Client: A tryptophan on a short helix marks one end of this site on bacterial signal peptidase I.

The target is: MFPTFKSGQHVLVSRAYWLVGPIKDNDVVVLTDTGPTGYIIKRVMWSAGETVNWKWAPENYDIRKGPFVVPPGCVYVLGDNRPESEDSRKFGPRKVEEILGKVLVR

The starting 91-residue minibinder is: SLSDEEVRRIVAEMAGMSDEEIARRLATMSRREILEVLVEAVENIDKYEELFLRLLEILSKLYGRPLGMEFVVANDEDGGVRAQPVRLANQ

In silico complex, binder last:
């Protein structure tokens, strides 16, 4: 996201998937924050039914249970600034209904 | 798809058109081209806020349904990028 956006930049967001297409891997989405404030912007890395790379699995996931698979109706998101981002590694997969919309870029 | 210069020219031209002229122009454009115009207007929202809102209303009429579009302000903070809703488009 940043470095592709300047801080303070206006960003077009849409949930009209009939027009802008469905949410797919590598799309950037706006989600409700799990905390008390606003919205966050993250990249969809894995969608429902896909296996999350072990390097990026949830921080408390017991790998002895087998690969982490994204649940139905969910996406697994990461921030592009991996070391600084709080994302699905911390809060787990997010339900699609928690997505305000996807960010449109040219 | 349109070049950056073509998109900028189209947006600048539309800003000087009536709603009827804009509707006729949009009707000749592909979905992809229309989305490129919308993104350009938002990227230059300080200049094209009124045009952007007009485009949303005109397109909603052309498609017969709300577009479900809005824009937010993206801010870089610790823990990632945050979004602040600025204006909700009528959808």
């Amino acid at each position: 996201m940043f470095p592709t956006f300047k801080s303070g930049q206006h960003v077009l967001v849409s949930r009209a998937y009939w027009l802008v297409g469905p949410i797919k891997d590598n799309d950037v989405v706006v989600l409700t924050d799990t905390g008390p404030t606003g919205y966050i912007i993250k990249r969809v890395m894995w969608s429902a039914g896909e296996t999350v790379n072990w390097k990026w699995a949830p921080e408390n996931y017991d790998i002895r249970k087998g690969p982490f698979v994204v649940p139905p109706g969910c996406v697994y998101v990461l921030g592009d600034n991996r070391p600084e981002s709080e994302d699905s590694r911390k809060f787990g997969p997010r339900k699609v209904e928690e997505i305000l919309g996807k960010v449109l870029v040219r | 798809s349109l070049s950056d210069e073509e998109v900028r020219r189209i947006v600048a031209e539309m800003a000087g058109m009536s709603d009827e002229e804009i509707a006729r122009r949009l009707a000749t454009m592909s979905r992809r081209e229309i989305l490129e115009v919308l993104v350009e207007a938002v990227e230059n929202i300080d200049k094209y806020e009124e045009l952007f809102l007009r485009l949303l209303e005109i397109l909603s009429k052309l498609y017969g349904r709300p577009l479900g579009m809005e824009f937010v302000v993206a801010n870089d903070e610790d823990g990632g990028v945050r979004a602040q809703p600025v204006r909700l488009a009528n959808q």

Consultant: All structures and outcomes here are computed, not measured. Let's use letters, as in W18, for target residues and "position" for the binder's. The baseline is the best design so far.

Client: Binder position 81 rests against M1 and I41. Tell me if V to D there compromises predicted binding.

Consultant: Yes, it does. Aspartate forms a salt bridge with K42 but loses both packing contacts, probably a poor trade.

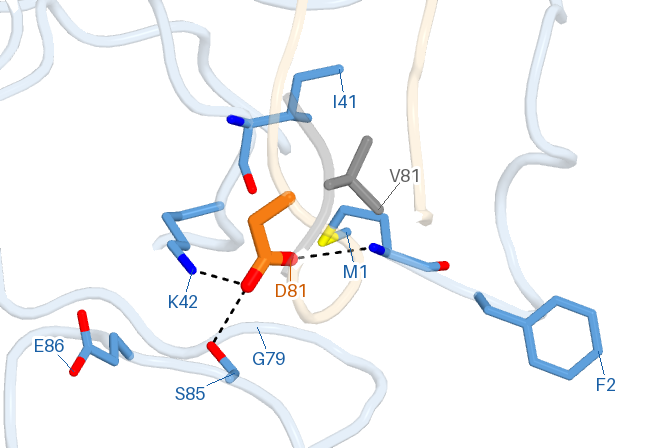
V (gray) to D (orange) at position 81, with target M1, I41 and K42 in blue. These views use one predicted model apiece and draw its polar contacts as dashes; a bond that most other predictions lack is treated as absent in the text.

Client: Would predicted binding strengthen with E to Q at position 36, R to S at 65, V to A at 81 and V to T at 86? The originals graze R106, touch W18, meet M1 and I41, and graze H10, respectively.

Consultant: No, it is expected to weaken. No reliable pose emerges, and no single swap can be blamed.

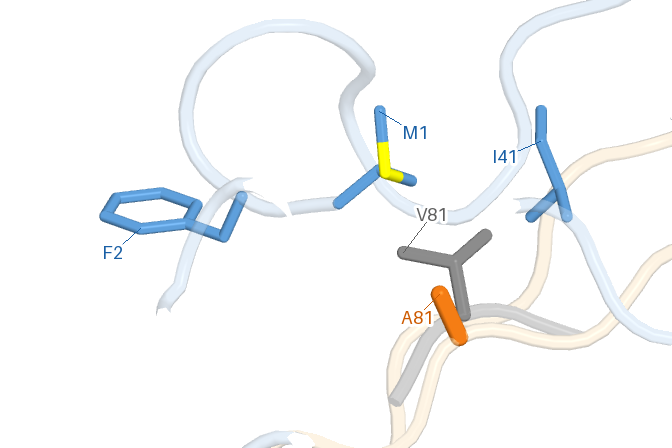
V to A at position 81, near target M1 and I41.

Client: Loop position 67 leans on W18. With L to E there, which way would modelled binding move?

Consultant: Sharply downward, most likely. The pose is uncertain, but a charged group presumably covers tryptophan's ring poorly.

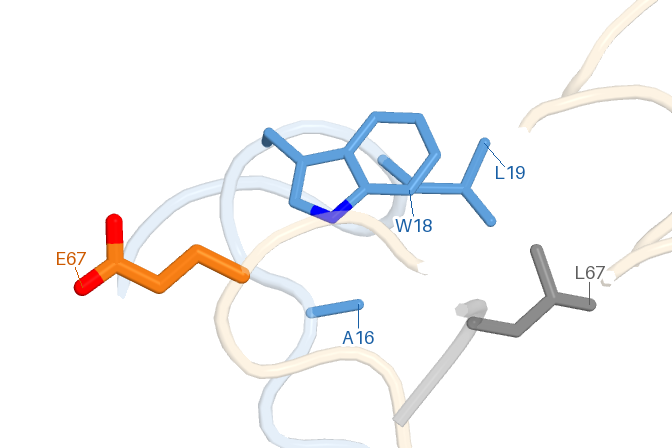
L to E at position 67, overlaid on the earlier pose near target W18.

Client: Position 79's backbone hydrogen-bonds to K42. Is G to Y there predicted to bind worse?

Consultant: No, about equally. That bond disappears and tyrosine only brushes E84, suggesting the bond is dispensable.

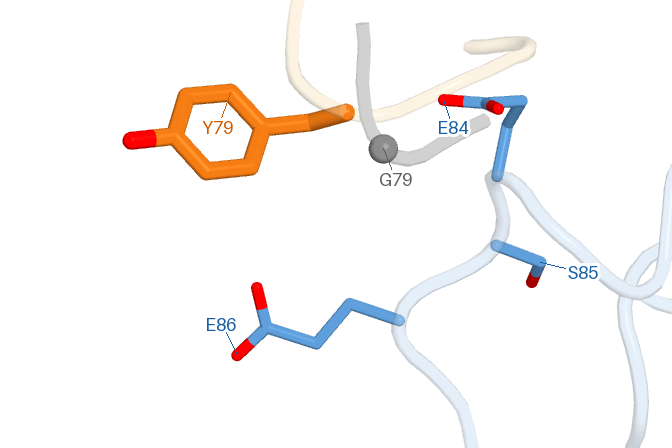
G to Y at position 79, near target E84.

Client: Is predicted binding preserved with L to W at position 35, V to K at 42, E to G at 43 and F to Y at 71? Position 35 touches L19 and V20, 42 spans H10 to L12, 43 skims Q9 and R106, and 71 meets H10.

Consultant: No, it's greatly reduced, with no dependable pose. Bulk or charge in the hydrophobic face may be responsible.

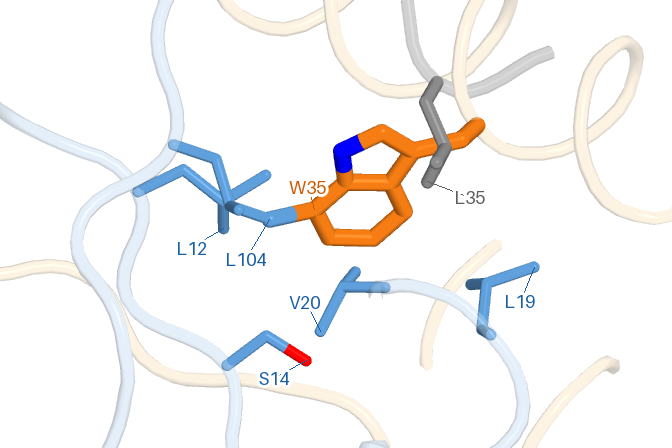
L to W at position 35, near target L19 and V20.

Client: Take V to L at position 42, P to K at 66, F to L at 71 and G to H at 79. The proline grazes W18; the others sit as described. Is this mutant predicted to outperform the baseline?

Consultant: No, it underperforms. Histidine adds backbone bonds to E84 and E86, but positions 42 and 45 lose H10, which may matter more.

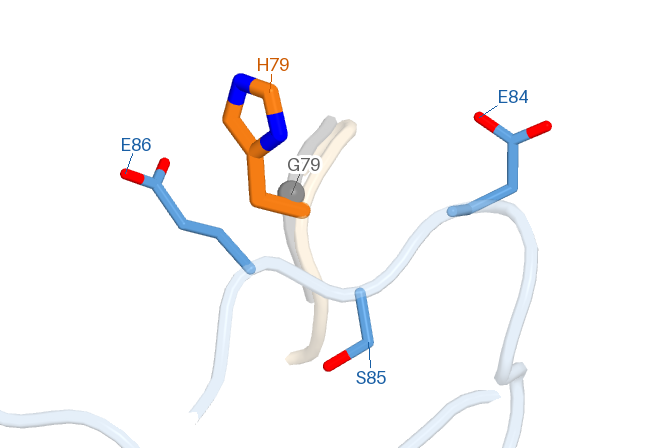
G to H at position 79, near target E84 and E86.

Client: Strand position 75 hydrogen-bonds to G8's backbone. Tell me if N to R there compromises predicted binding.

Consultant: It doesn't; it strengthens it greatly, making a new baseline. Arginine lies against G8 and H10, and the pose shifts, rearranging backbone bonds along V13 to R15. A longer side chain plausibly packs better here.

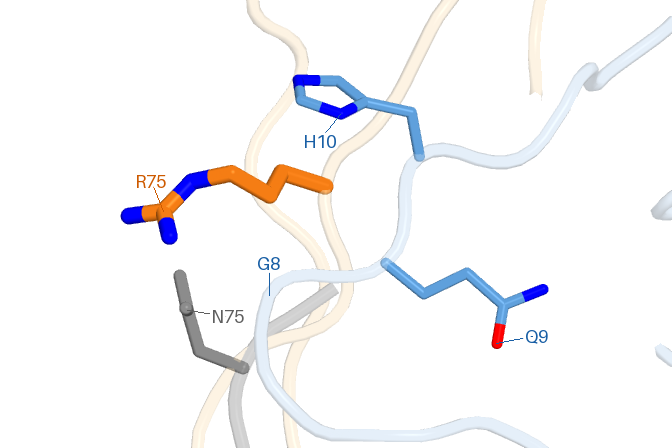
N to R at position 75 near target G8 and H10, with the old binder overlaid on the new pose.

Client: Position 72 now pairs with V13's backbone. Would V to A there strengthen modelled binding?

Consultant: Yes, and the swap is kept. The pairing holds, while position 81 gains packing on Y39, I40 and I41 and some backbone bonds elsewhere disappear. Perhaps the smaller residue lets the strands settle.

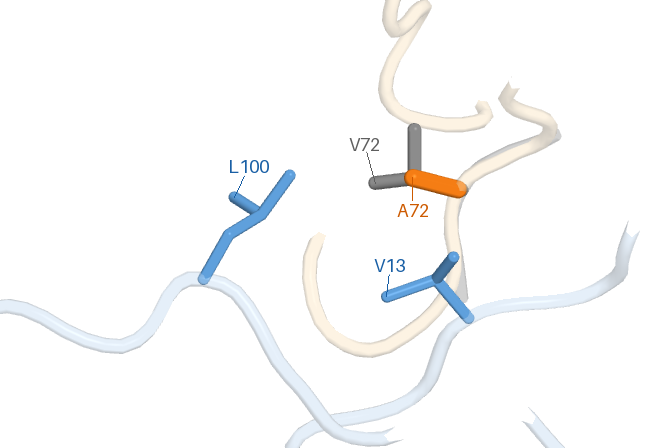
V to A at position 72, near target V13 and L100.

Client: Position 71 now contacts L12, S14 and L19. Where would F to M there move predicted binding?

Consultant: Probably nowhere. The pose shifts, methionine meets H10, and other binder residues cover L12 and L19, possibly compensating. Phenylalanine stays.

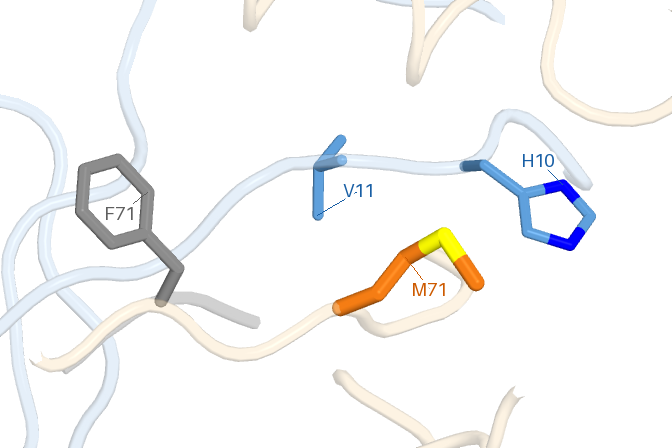
F to M at position 71 near target H10, with the old binder overlaid on the new pose.

Client: Is predicted binding worse with E to Q at position 36, V to D at 39, F to T at 71 and G to Q at 79? Position 39 presses on L104 and R106, 71 sits as before, and 36 and 79 skim R106 and T37, respectively.

Consultant: Yes, far worse. In a shifted pose, aspartate pairs with R106 but leaves L104, position 4 loses its salt bridge, and threonine hardly reaches V11. Lost hydrophobic packing is a likely cause.

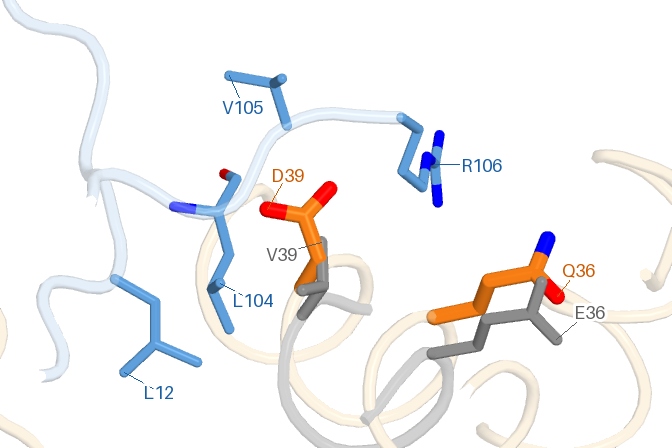
V to D at position 39 and E to Q at 36, near target L104 and R106.

Client: Is modelled binding preserved with D to E at position 46, K to R at 47, D to I at 76 and A to V at 83? The first two lack steady contacts; 76 touches M1, G8 and I41, and 83 touches Y39.

Consultant: Preserved and improved, so all four join the baseline. Isoleucine nestles among F5, K6, S7, Q9, V11 and I41, and valine adds L100. That nonpolar packing probably helps, though no swap is isolated.

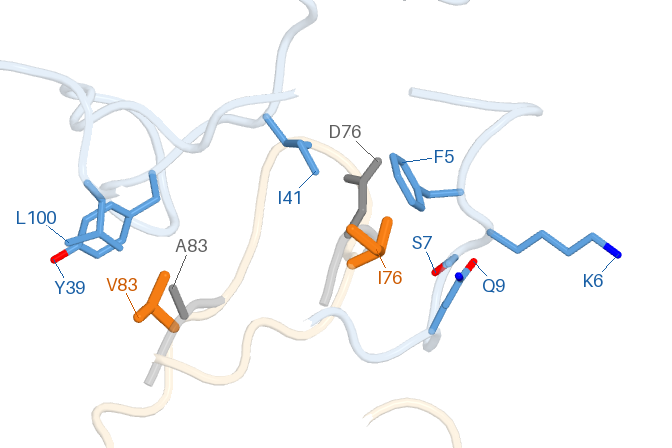
D to I at position 76 and A to V at 83, near target F5, Y39, I41 and L100.

Client: Position 75 lies against G8 and H10. Tell me if R to Q there compromises predicted binding.

Consultant: No, it's intact, though arginine stays. Glutamine keeps both contacts and hydrogen-bonds to G8, so the charge seems unnecessary.

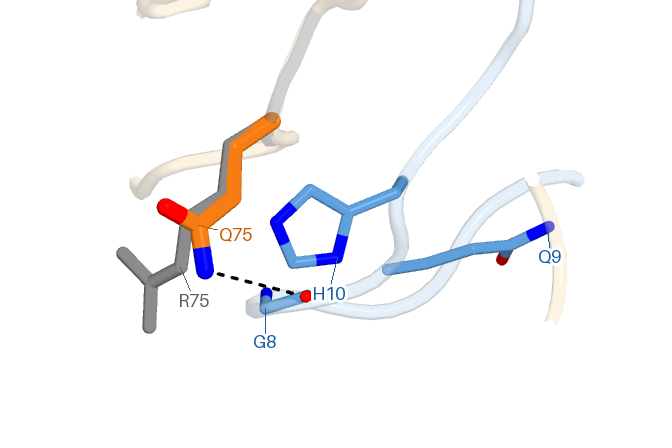
R to Q at position 75, near target G8 and H10.

Client: Would R to P at that same position strengthen computed binding?

Consultant: No, it would weaken instead. Proline retains H10 but loses G8, and its ring may distort the strand.

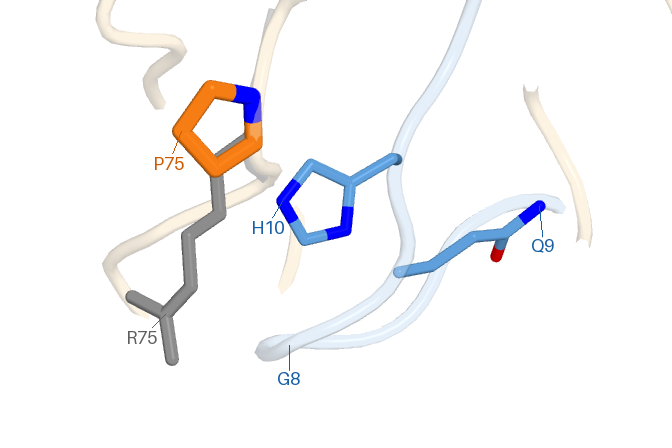
R to P at position 75, near target G8 and H10.

Client: Position 81 now contacts V30, T37 and Y39 through I41. Which way would V to M there move predicted binding?

Consultant: It likely stays flat, and valine remains. Methionine pairs with I41's backbone and touches E84; new contacts elsewhere may offset the lost packing.

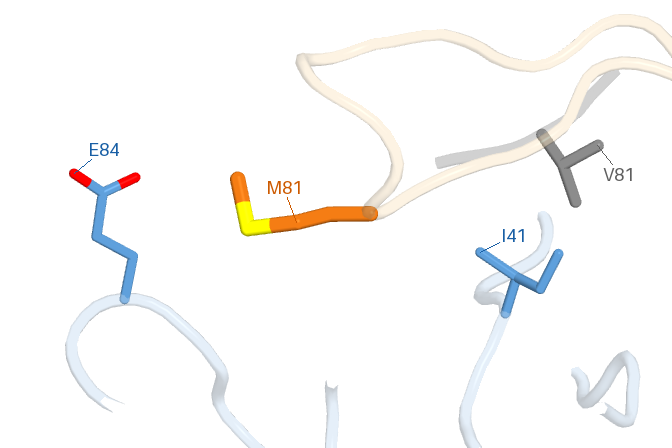
V to M at position 81 near target I41 and E84, with the old binder overlaid on the new pose.

Client: Is predicted binding worse with D to N at position 4, E to P at 36, R to K at 65 and E to D at 77? Position 4 salt-bridges R106, 36 grazes it, 65 touches W18, and 77 skims S7 and T37.

Consultant: No, it's equivalent, and the baseline stands. Lysine keeps W18 and asparagine hydrogen-bonds to R106, which gains salt bridges from positions 40 and 43, perhaps compensating.

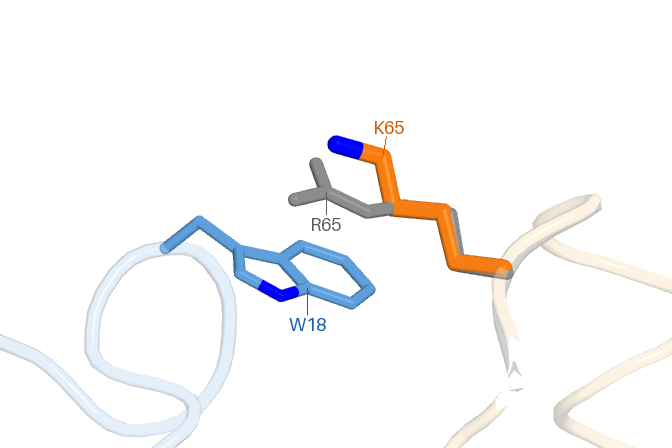
R to K at position 65, beside target W18.

Client: Consider V to I at position 42, Y to R at 63, A to Q at 74 and R to Y at 75. Position 63 covers W18 and L19, 74 pairs with V11, and the others both meet H10. Is this mutant predicted to outperform the baseline?

Consultant: No, it falls far short. Tyrosine finds new partners, including M1 and F5, but position 42 keeps only L12, 63 loses L19, and 74 loses its pairing. Those losses probably dominate.

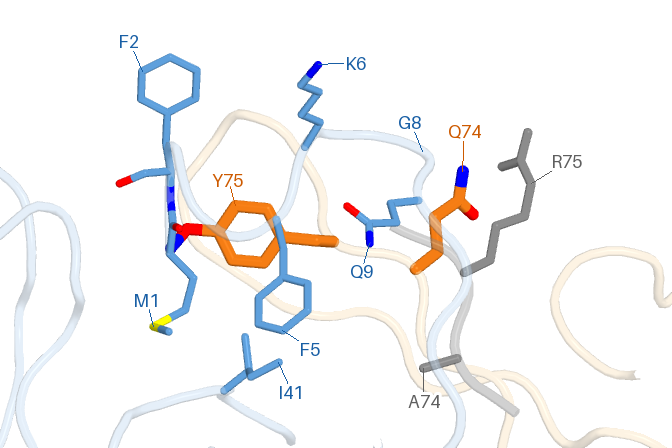
R to Y at position 75 and A to Q at 74 near target F5 and G8, with the old binder overlaid on the new pose.

Client: Tell me if predicted binding suffers from D to F at position 4, L to F at 38, V to I at 42 and E to V at 70. These respectively salt-bridge R106, graze L12, span H10 to L12, and contact S14 to A16.

Consultant: Yes, severely. The salt bridge goes and position 35 loses L19, but most contacts survive, so they don't fully explain the drop.

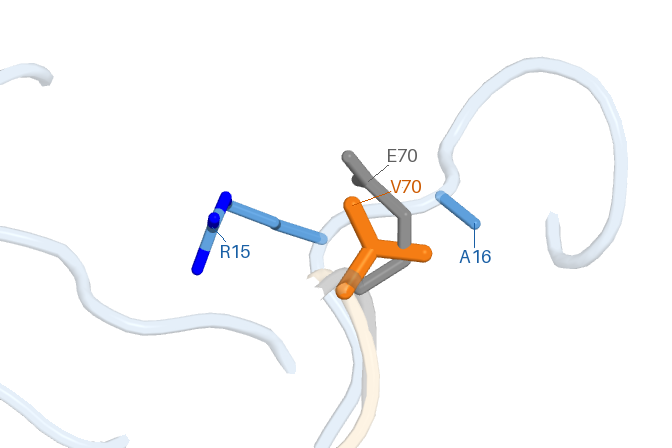
E to V at position 70, near target R15 and A16.

Client: Position 74 pairs with V11's backbone. Would A to W there strengthen modelled binding?

Consultant: No, it would stay about the same, so alanine remains. Tryptophan keeps the pairing and reaches V13, V30, Y39 and L100, but positions 76 and 81 lose contacts, possibly cancelling the gain.

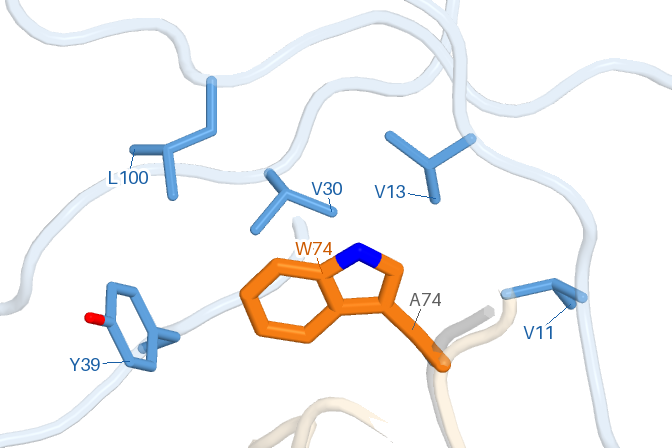
A to W at position 74, near target V13, V30, Y39 and L100.

Client: Which design comes out best, and what does this target want?

Consultant: The best carries D to E at position 46, K to R at 47, V to A at 72, N to R at 75, D to I at 76 and A to V at 83. It is predicted to bind far better than the start, with a confidently modelled interface.

Its sequence is: SLSDEEVRRIVAEMAGMSDEEIARRLATMSRREILEVLVEAVENIERYEELFLRLLEILSKLYGRPLGMEFAVARIEDGGVRVQPVRLANQ

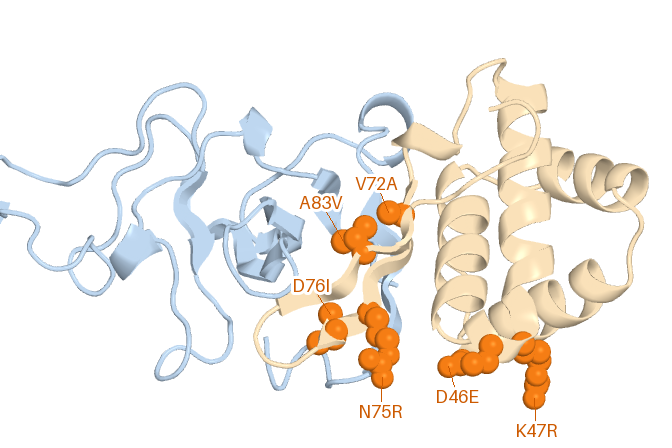
The final complex, with the target pale blue, the binder pale orange and changed side chains as orange spheres.

Consultant: The predictions favor a binder strand pairing with the target's backbone from G8 to V13, with a small residue at position 72, a long polar one at 75 and, on evidence from combined swaps, branched hydrophobics at 76 and 83. They also favor keeping nonpolar side chains at position 67 against W18, at 81 near I41, and probably at 35, 39 and 42, with an acidic partner for R106.

Extra bulk at position 74 or 79 brings no predicted gain. The models argue against acids at 67 or 81, proline at 75 and, less certainly, charges at 39 or 42.